Mutating a nanobody against a Brevundimonas head-tail adaptor protein

Target, the head-tail adaptor protein from an unclassified Brevundimonas: MTGSGSLRDRVRFDSRQPDPNGDLLGPFSPGFTVWAQIEYLRGSEAALSNRLEKRQPVSVTIRDSLQAKTVNPAMQMVDTRTGEIYNVTSAVPAKHAGYINILAVSGGATG

Starting nanobody: QVQLAESGGGLVQAGGSLRLSCAASGRGFIYIYMGWFRQAPGKERDFVAGIKVVNGNTYYADSVKGRFTITRDNYKNTLYLQMDSLKPEDTAVYYCKGLYVNLGSGKLGDVWGQGTLVTVSS

The predicted pose of the binder on its target:
């Protein structure tokens, strides 16, 4: 993970609409788009499990902002260049001040 | 820690109005979605209205569209439900619910208020 000069990917974070019960379990709708750095993860326990299920875990760095602080495990991330879809699994402050680190996985439960 | 406190319930005549408030408190958390739910006697808890904090998008149950308005004051961290043209069928305990992110762990959590009773007499 490096500073802001490495944020060359463009990603969109989408949230679900409420379902009829009022929970955020409905269809995804487009959210906000930001610059990011996507790092493709290998050699972890999660990476082994994900290879068996054809998943690709990533570590994603974005600038800290009011919008960025809302990223959460109920969201998906779309790489706007490739169209690849990732399910967010966590979002925490990054080691470098002013950034948020997001863990996400592609190839989840899509039809 | 994370708490929601509703107020503004009471007895009102049919056709009248009430405004419910839900004060959110706590540090180290950011709400991402907040909503109002209600439970009438002998009924299941039903969705009333919701608001996404990030973009302000609002959502309403069909039974309240055009009569109820959900809003949020960003500075006071307070959720409101303006209820107009009230009907006896709107009688229920109204609950505020917040979906939040713990800024330390990055994980989701939710919290309910204790509820406020709204009674609409004919």

The site on the target took in a loop from P18 to L24, a helical patch around L66 to T70, the loop after it, and neighbouring strands. Nanobody framework residues F37 and F47 rested on the first loop, where CDR3's K97 formed a salt bridge with target D23. Numbering is sequential along each chain, not an antibody scheme. All structures and effects here were computed, and none was confirmed by experiment.

The first candidate combined V54H and Y59F in CDR2, where V54 lay against target T70 and Y59 against target P18. Set against the running best (the starting design), it was predicted to be a far weaker binder. No reliable complex emerged, so neither mutation could be singled out.

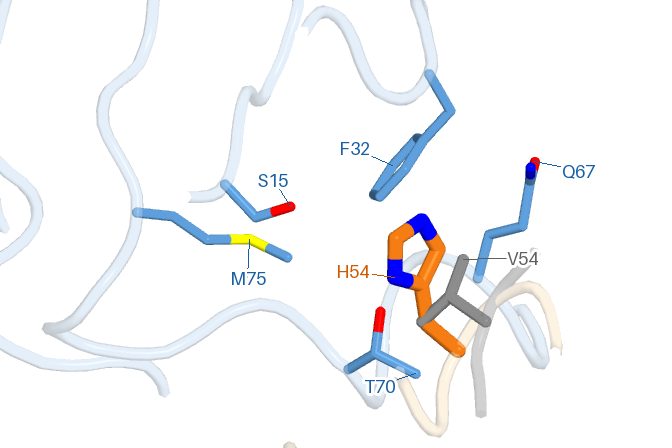
V54H near target F32, Q67 and T70, with the old side chain gray, the new one orange and target residues blue. In every panel, a dashed line is a polar contact in that particular model; the text goes by what most predictions agree on, which may be fewer bonds.

Next came I32L and Y33L in CDR1. I32 touched target T70 and N72, while Y33 lay on P18 and L24 and hydrogen-bonded to the G22 backbone. The variant lost heavily on predicted affinity and had no dependable pose. Leucine cannot make that hydrogen bond, which may have contributed.

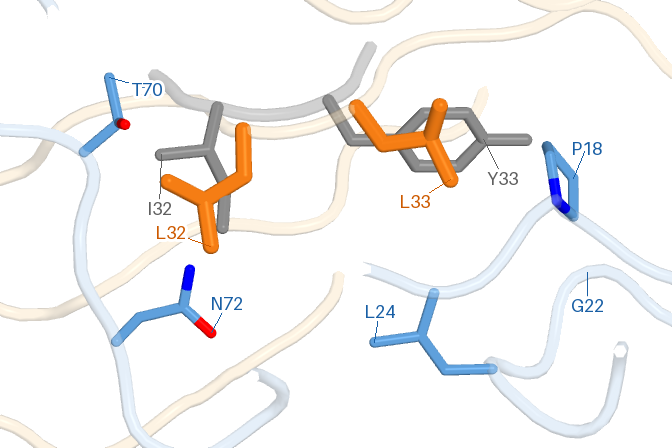
I32L and Y33L with target P18, G22, L24, T70 and N72.

Y59R replaced the ring on target P18, and L103G removed a CDR3 side chain that grazed target K69 and P93. What the pair did to predicted binding was reduce it sharply. The placement was uncertain, leaving no contacts to explain why.

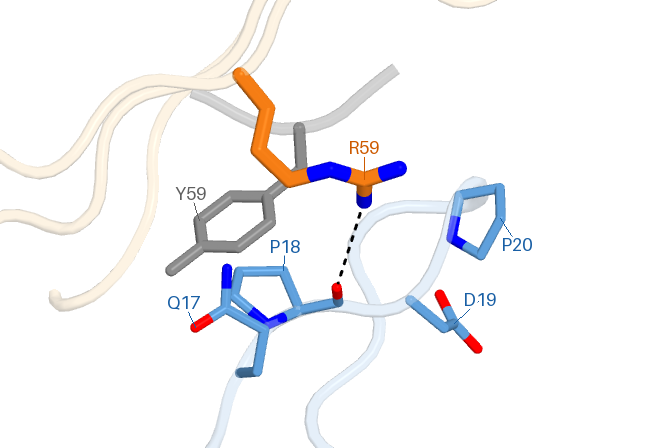
Y59R beside target Q17 to P20.

I32Q changed the residue on target T70 and N72, along with G106V at a CDR3 glycine skimming P73 and S90 to V92. The takeaway: modelled binding deteriorated badly. With no trustworthy pose, lost hydrophobic contact and crowding at the glycine were only guesses.

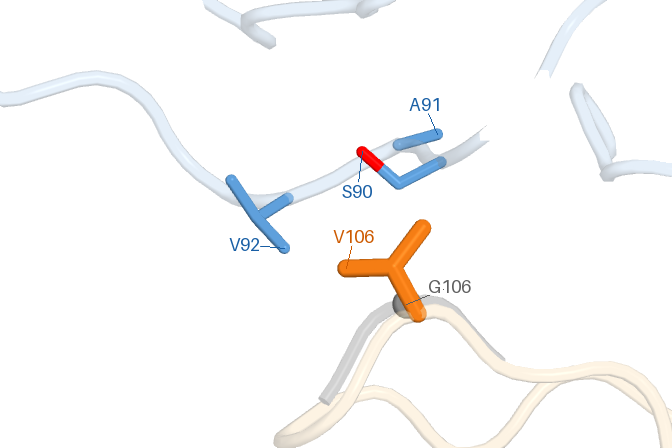
G106V laid onto the earlier design's pose, near target S90, A91 and V92.

I32S and Y33M revisited the CDR1 pair spanning target T70, N72 and the P18 loop. They yielded a binder expected to grip far less firmly, again without a settled pose. Giving up both a branched side chain and an aromatic ring may have cost too much contact.

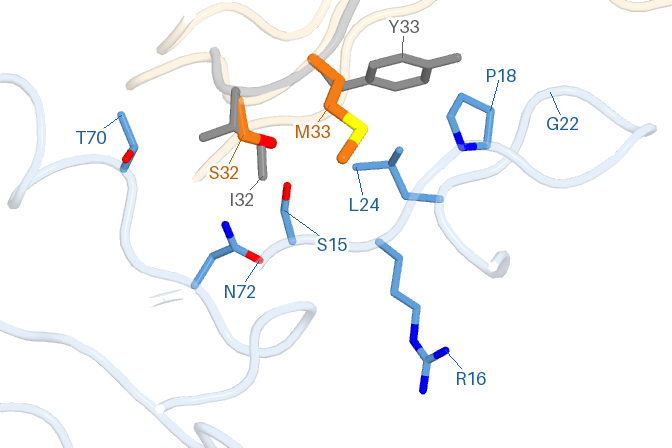
I32S and Y33M laid onto the earlier design's pose, near target P18, G22, L24, T70 and N72.

N55F changed a CDR2 asparagine with no consistent target contact. Set against the running best, this variant was a stronger predicted binder. The new ring met target F32 and Q67, probably burying surface that asparagine had left unused. Nanobody V54 and L103 gained contact with target L66 and K69 respectively, while I32 let go of N72 and L108 of P73. N55F was carried forward.

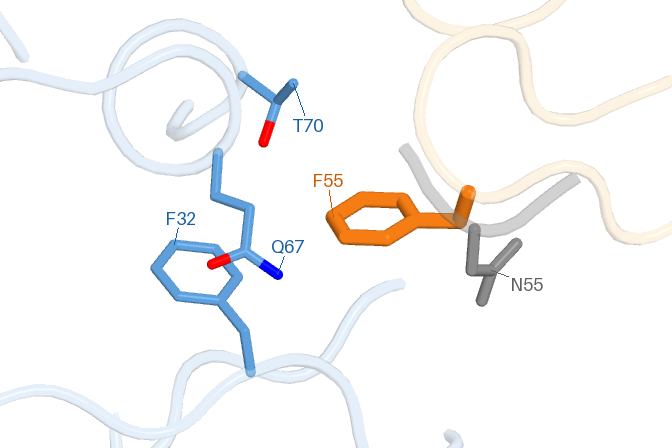
N55F with target F32, Q67 and T70.

In CDR3, L99F altered a residue resting on target L24, and S105Y one that brushed A91 and V92. The candidate roughly tied on predicted affinity. Both rings kept the old partners, so the extra bulk apparently found nothing more to bury, and neither was kept.

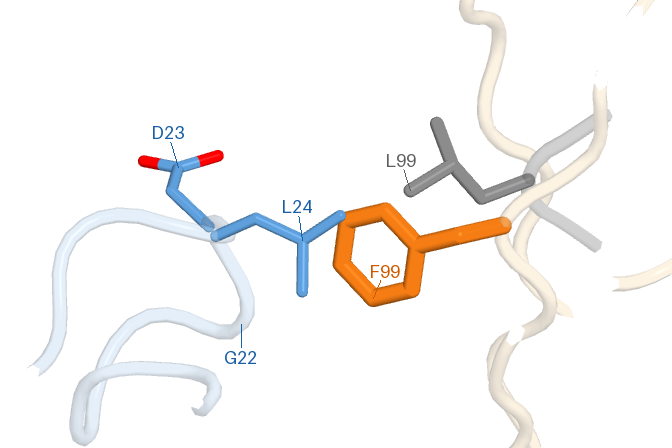
L99F near target G22, D23 and L24.

Y33R, on its own, replaced the tyrosine that touched target P18 and L24 and bonded to G22. Its predicted effect was to reduce binding greatly, with no credible pose. Arginine can donate hydrogen bonds, but a flexible, charged chain was probably a poor substitute for a ring on these nonpolar residues.

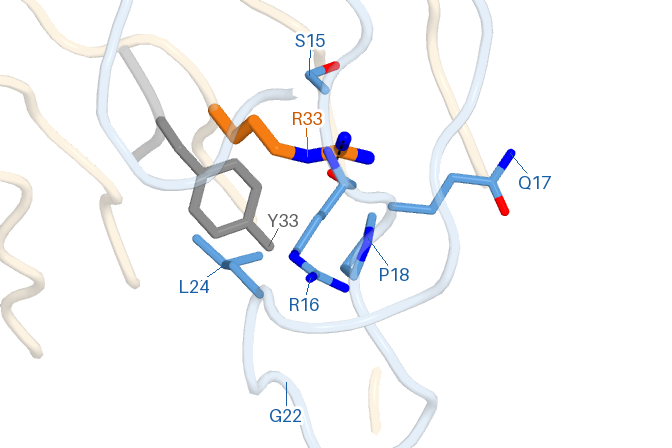
Y33R with target R16, P18, G22 and L24.

I30E changed a CDR1 residue lying against target L66 and K69, while Y33G stripped the side chain from the P18 loop contact. Modelled binding deteriorated severely, and the complex was poorly defined. Losing the tyrosine could have been enough, so this said little about glutamate.

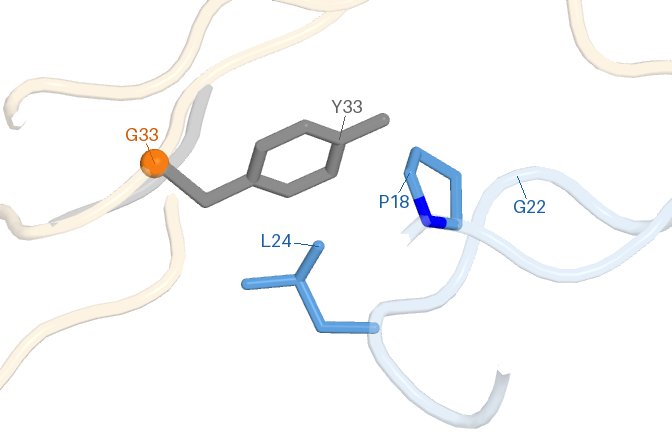
Y33G laid onto the earlier design's pose, near target P18, G22 and L24.

L99Y returned to the leucine on target L24. It yielded a binder predicted to grip about as firmly as the running best. The tyrosine kept L24 and added contact with G22, including a backbone hydrogen bond. That bond may only have repaid the cost of displacing water, and the mutation was dropped.

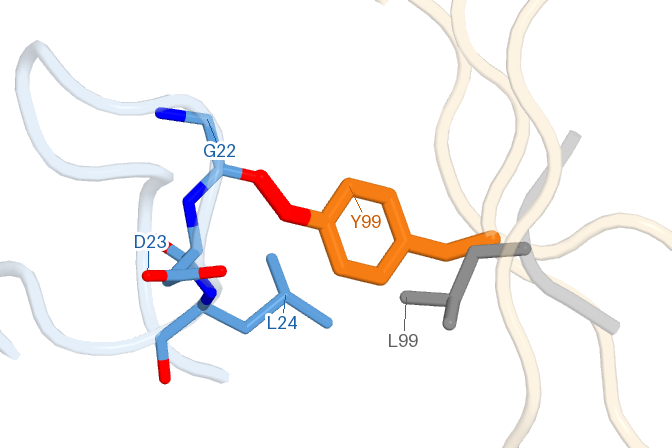
L99Y with target G22, D23 and L24.

L99K came with L103N, changing the leucines on target L24 and K69 respectively. Set against the running best, the variant was predicted to be a stronger binder. K99 still lay along L24, while N103 left K69 and only grazed P93. Lysine's charge might have suited nearby target D23, but no new salt bridge appeared and the contacts did not explain the gain. Both mutations were carried forward.

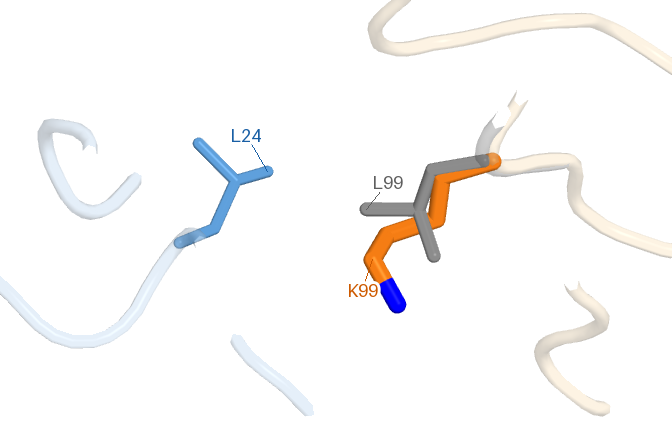
L99K beside target L24.

K52L replaced a CDR2 lysine hydrogen-bonded to target S15 and the R16 backbone, and K99L restored leucine against L24. This candidate lost on predicted affinity. Both leucines touched L24, but the bonds from position 52 were gone. That was a plausible cause, although reverting position 99 could also have mattered.

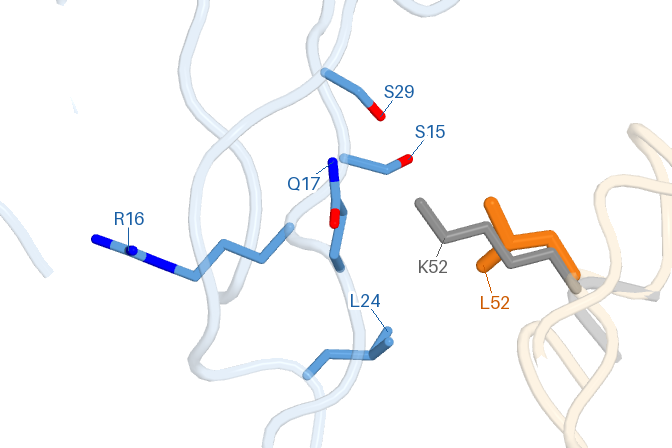
K52L with target S15, R16, L24 and S29.

Y33L was then tried alone, at the tyrosine holding target P18, L24 and G22. What it did to computed binding was reduce it drastically. Leucine still reached P18 and L24 but made no bond to G22. Nanobody F47 slid from target N21 and G22 to P20, and nanobody D110 came close to the like-charged target D23. The tyrosine seemed to set how the whole loop was seated.

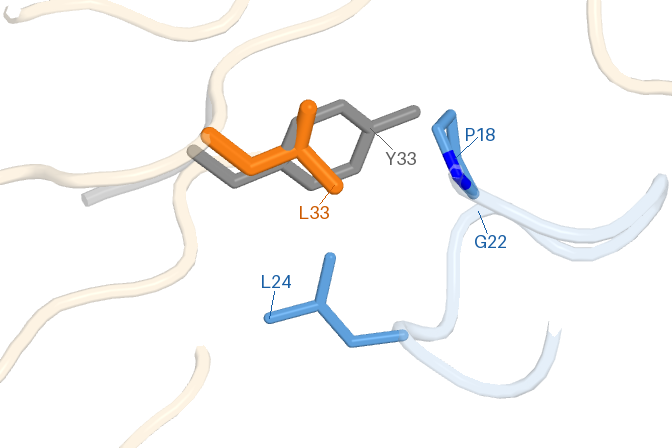
Y33L with target P18, G22 and L24.

I30L changed a residue that by now touched only target K69, and N103L restored leucine where asparagine skimmed P93. The takeaway: predicted binding improved. L30 lay across target L66, K69 and T70, and L103 regained K69. Nanobody F55 also reached T70, while V101 lost N72. Fuller nonpolar coverage of the helix was the likely reason, though the credit could not be divided. Both were kept.

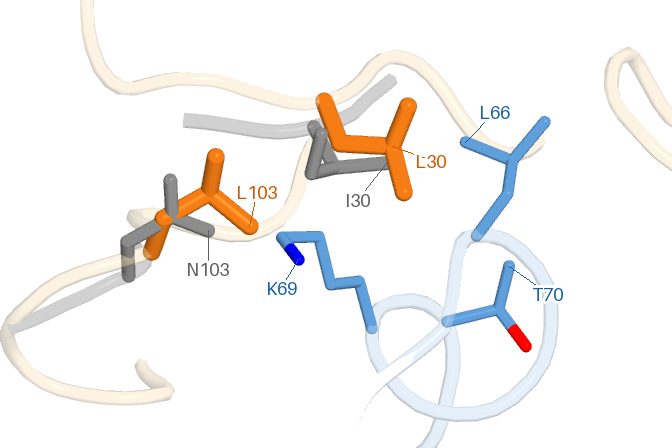
I30L and N103L with target L66, K69 and T70.

Y33G removed the ring on the target's P18 loop, and L108S shortened a CDR3 residue touching N72. They yielded a binder expected to grip much less firmly, with no convincing pose. This fitted the earlier losses at position 33 and left the serine's effect unknown.

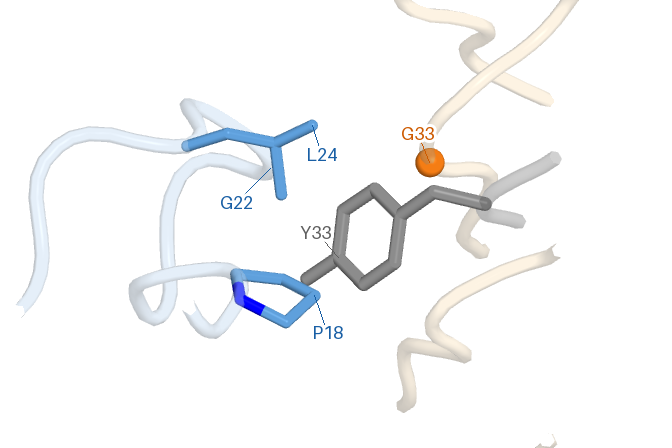
Y33G with target P18, G22 and L24.

G104P altered a CDR3 glycine at the fringe of target V92 and P93. Set against the running best, it was a roughly equivalent binder in the prediction. Proline made the same glancing contact, suggesting that the loop tolerated stiffening here without profiting, and it was not kept.

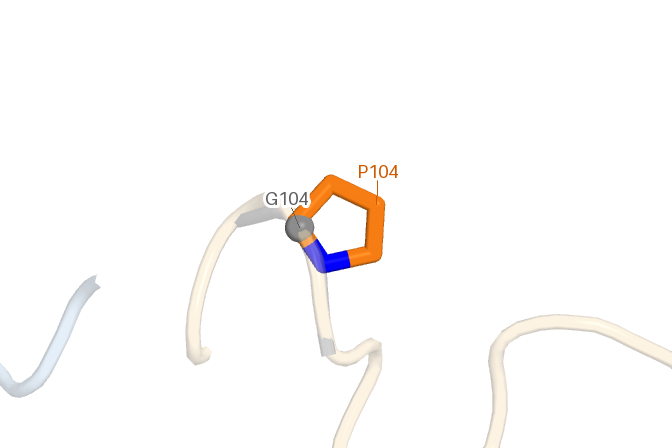
G104P, with no target residue close enough to be drawn.

D110E lengthened a CDR3 residue that had no lasting target contact. It about tied on predicted affinity and was set aside. The glutamate approached target D23, and nanobody K99 lost touch with L24, but neither apparently cost much.

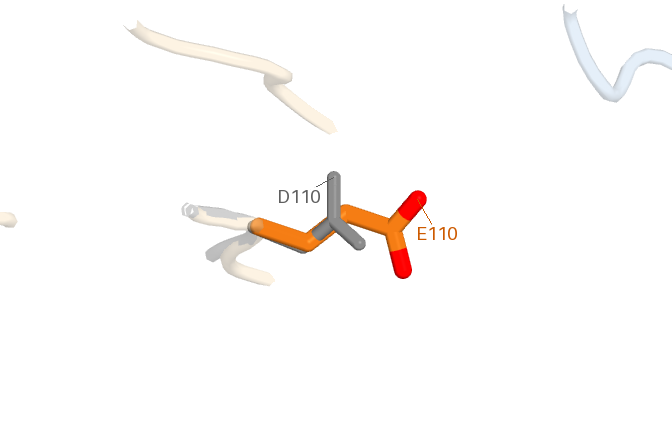
D110E, with no target residue close enough to be drawn.

Y33I was paired with G104L, changing the tyrosine on target P18, L24 and G22 and the glycine near V92 and P93. Their predicted effect was a steep reduction in binding. L104 remained peripheral, and I33 touched Q17, P18 and L24 without bonding to G22. Nanobody F47 again left N21 and G22, and K52 lost its bond to target R16. The resemblance to Y33L pointed to position 33 as the likely cause.

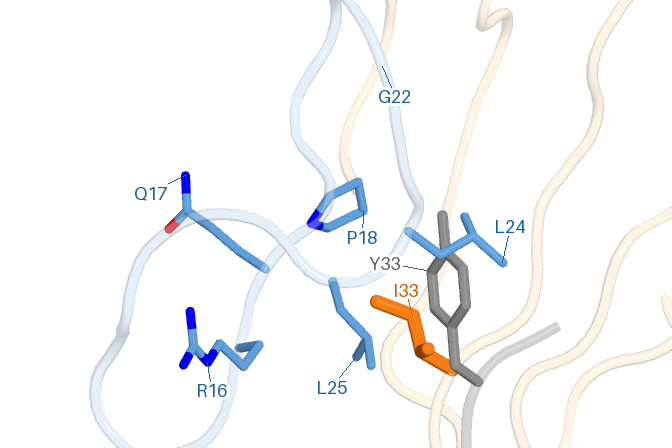
Y33I with target Q17, P18, G22 and L24.

The best design overall carried I30L, N55F and L99K, with position 103 back at leucine. It had a confidently modelled interface and was predicted to bind far better than the start.

Final nanobody: QVQLAESGGGLVQAGGSLRLSCAASGRGFLYIYMGWFRQAPGKERDFVAGIKVVFGNTYYADSVKGRFTITRDNYKNTLYLQMDSLKPEDTAVYYCKGKYVNLGSGKLGDVWGQGTLVTVSS

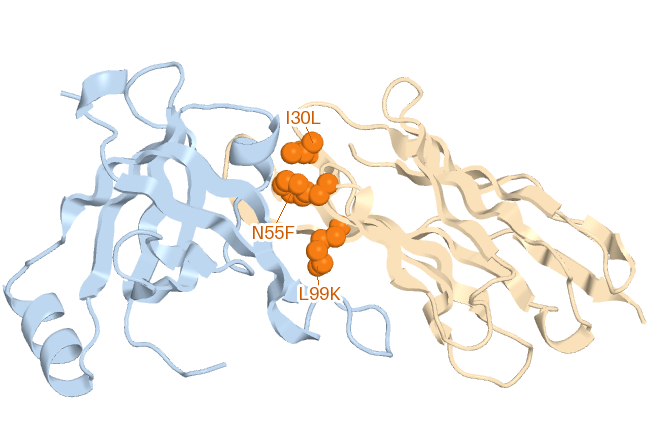
The final complex, with the target pale blue, the nanobody pale orange and the side chains that differ from the start as orange spheres.

On the target's P18 to L24 loop, the predictions favored tyrosine at nanobody position 33, offering a ring for P18 and L24 and a hydrogen bond to the G22 backbone. Every candidate that replaced it fared far worse, though phenylalanine was never tried to separate ring from hydroxyl. Around it, the best design kept F37 and F47 on the loop, K97 paired with target D23, and K52 bonding to target S15, R16 and S29. Position 99 accepted varied side chains beside L24, with lysine in the best combination.

On the helical patch, the predictions favored hydrophobic side chains: an aromatic at 55 for target F32, Q67 and T70, and leucines at 30 and 103 around K69. Nanobody I32, V54, Y59 and L108 also lined the interface, but were changed only in pairs, so their individual importance stayed open. The models argued against replacing Y33 and, less firmly, against making position 52 nonpolar, and the changes tried at 104, 105 and 110 offered no predicted gain.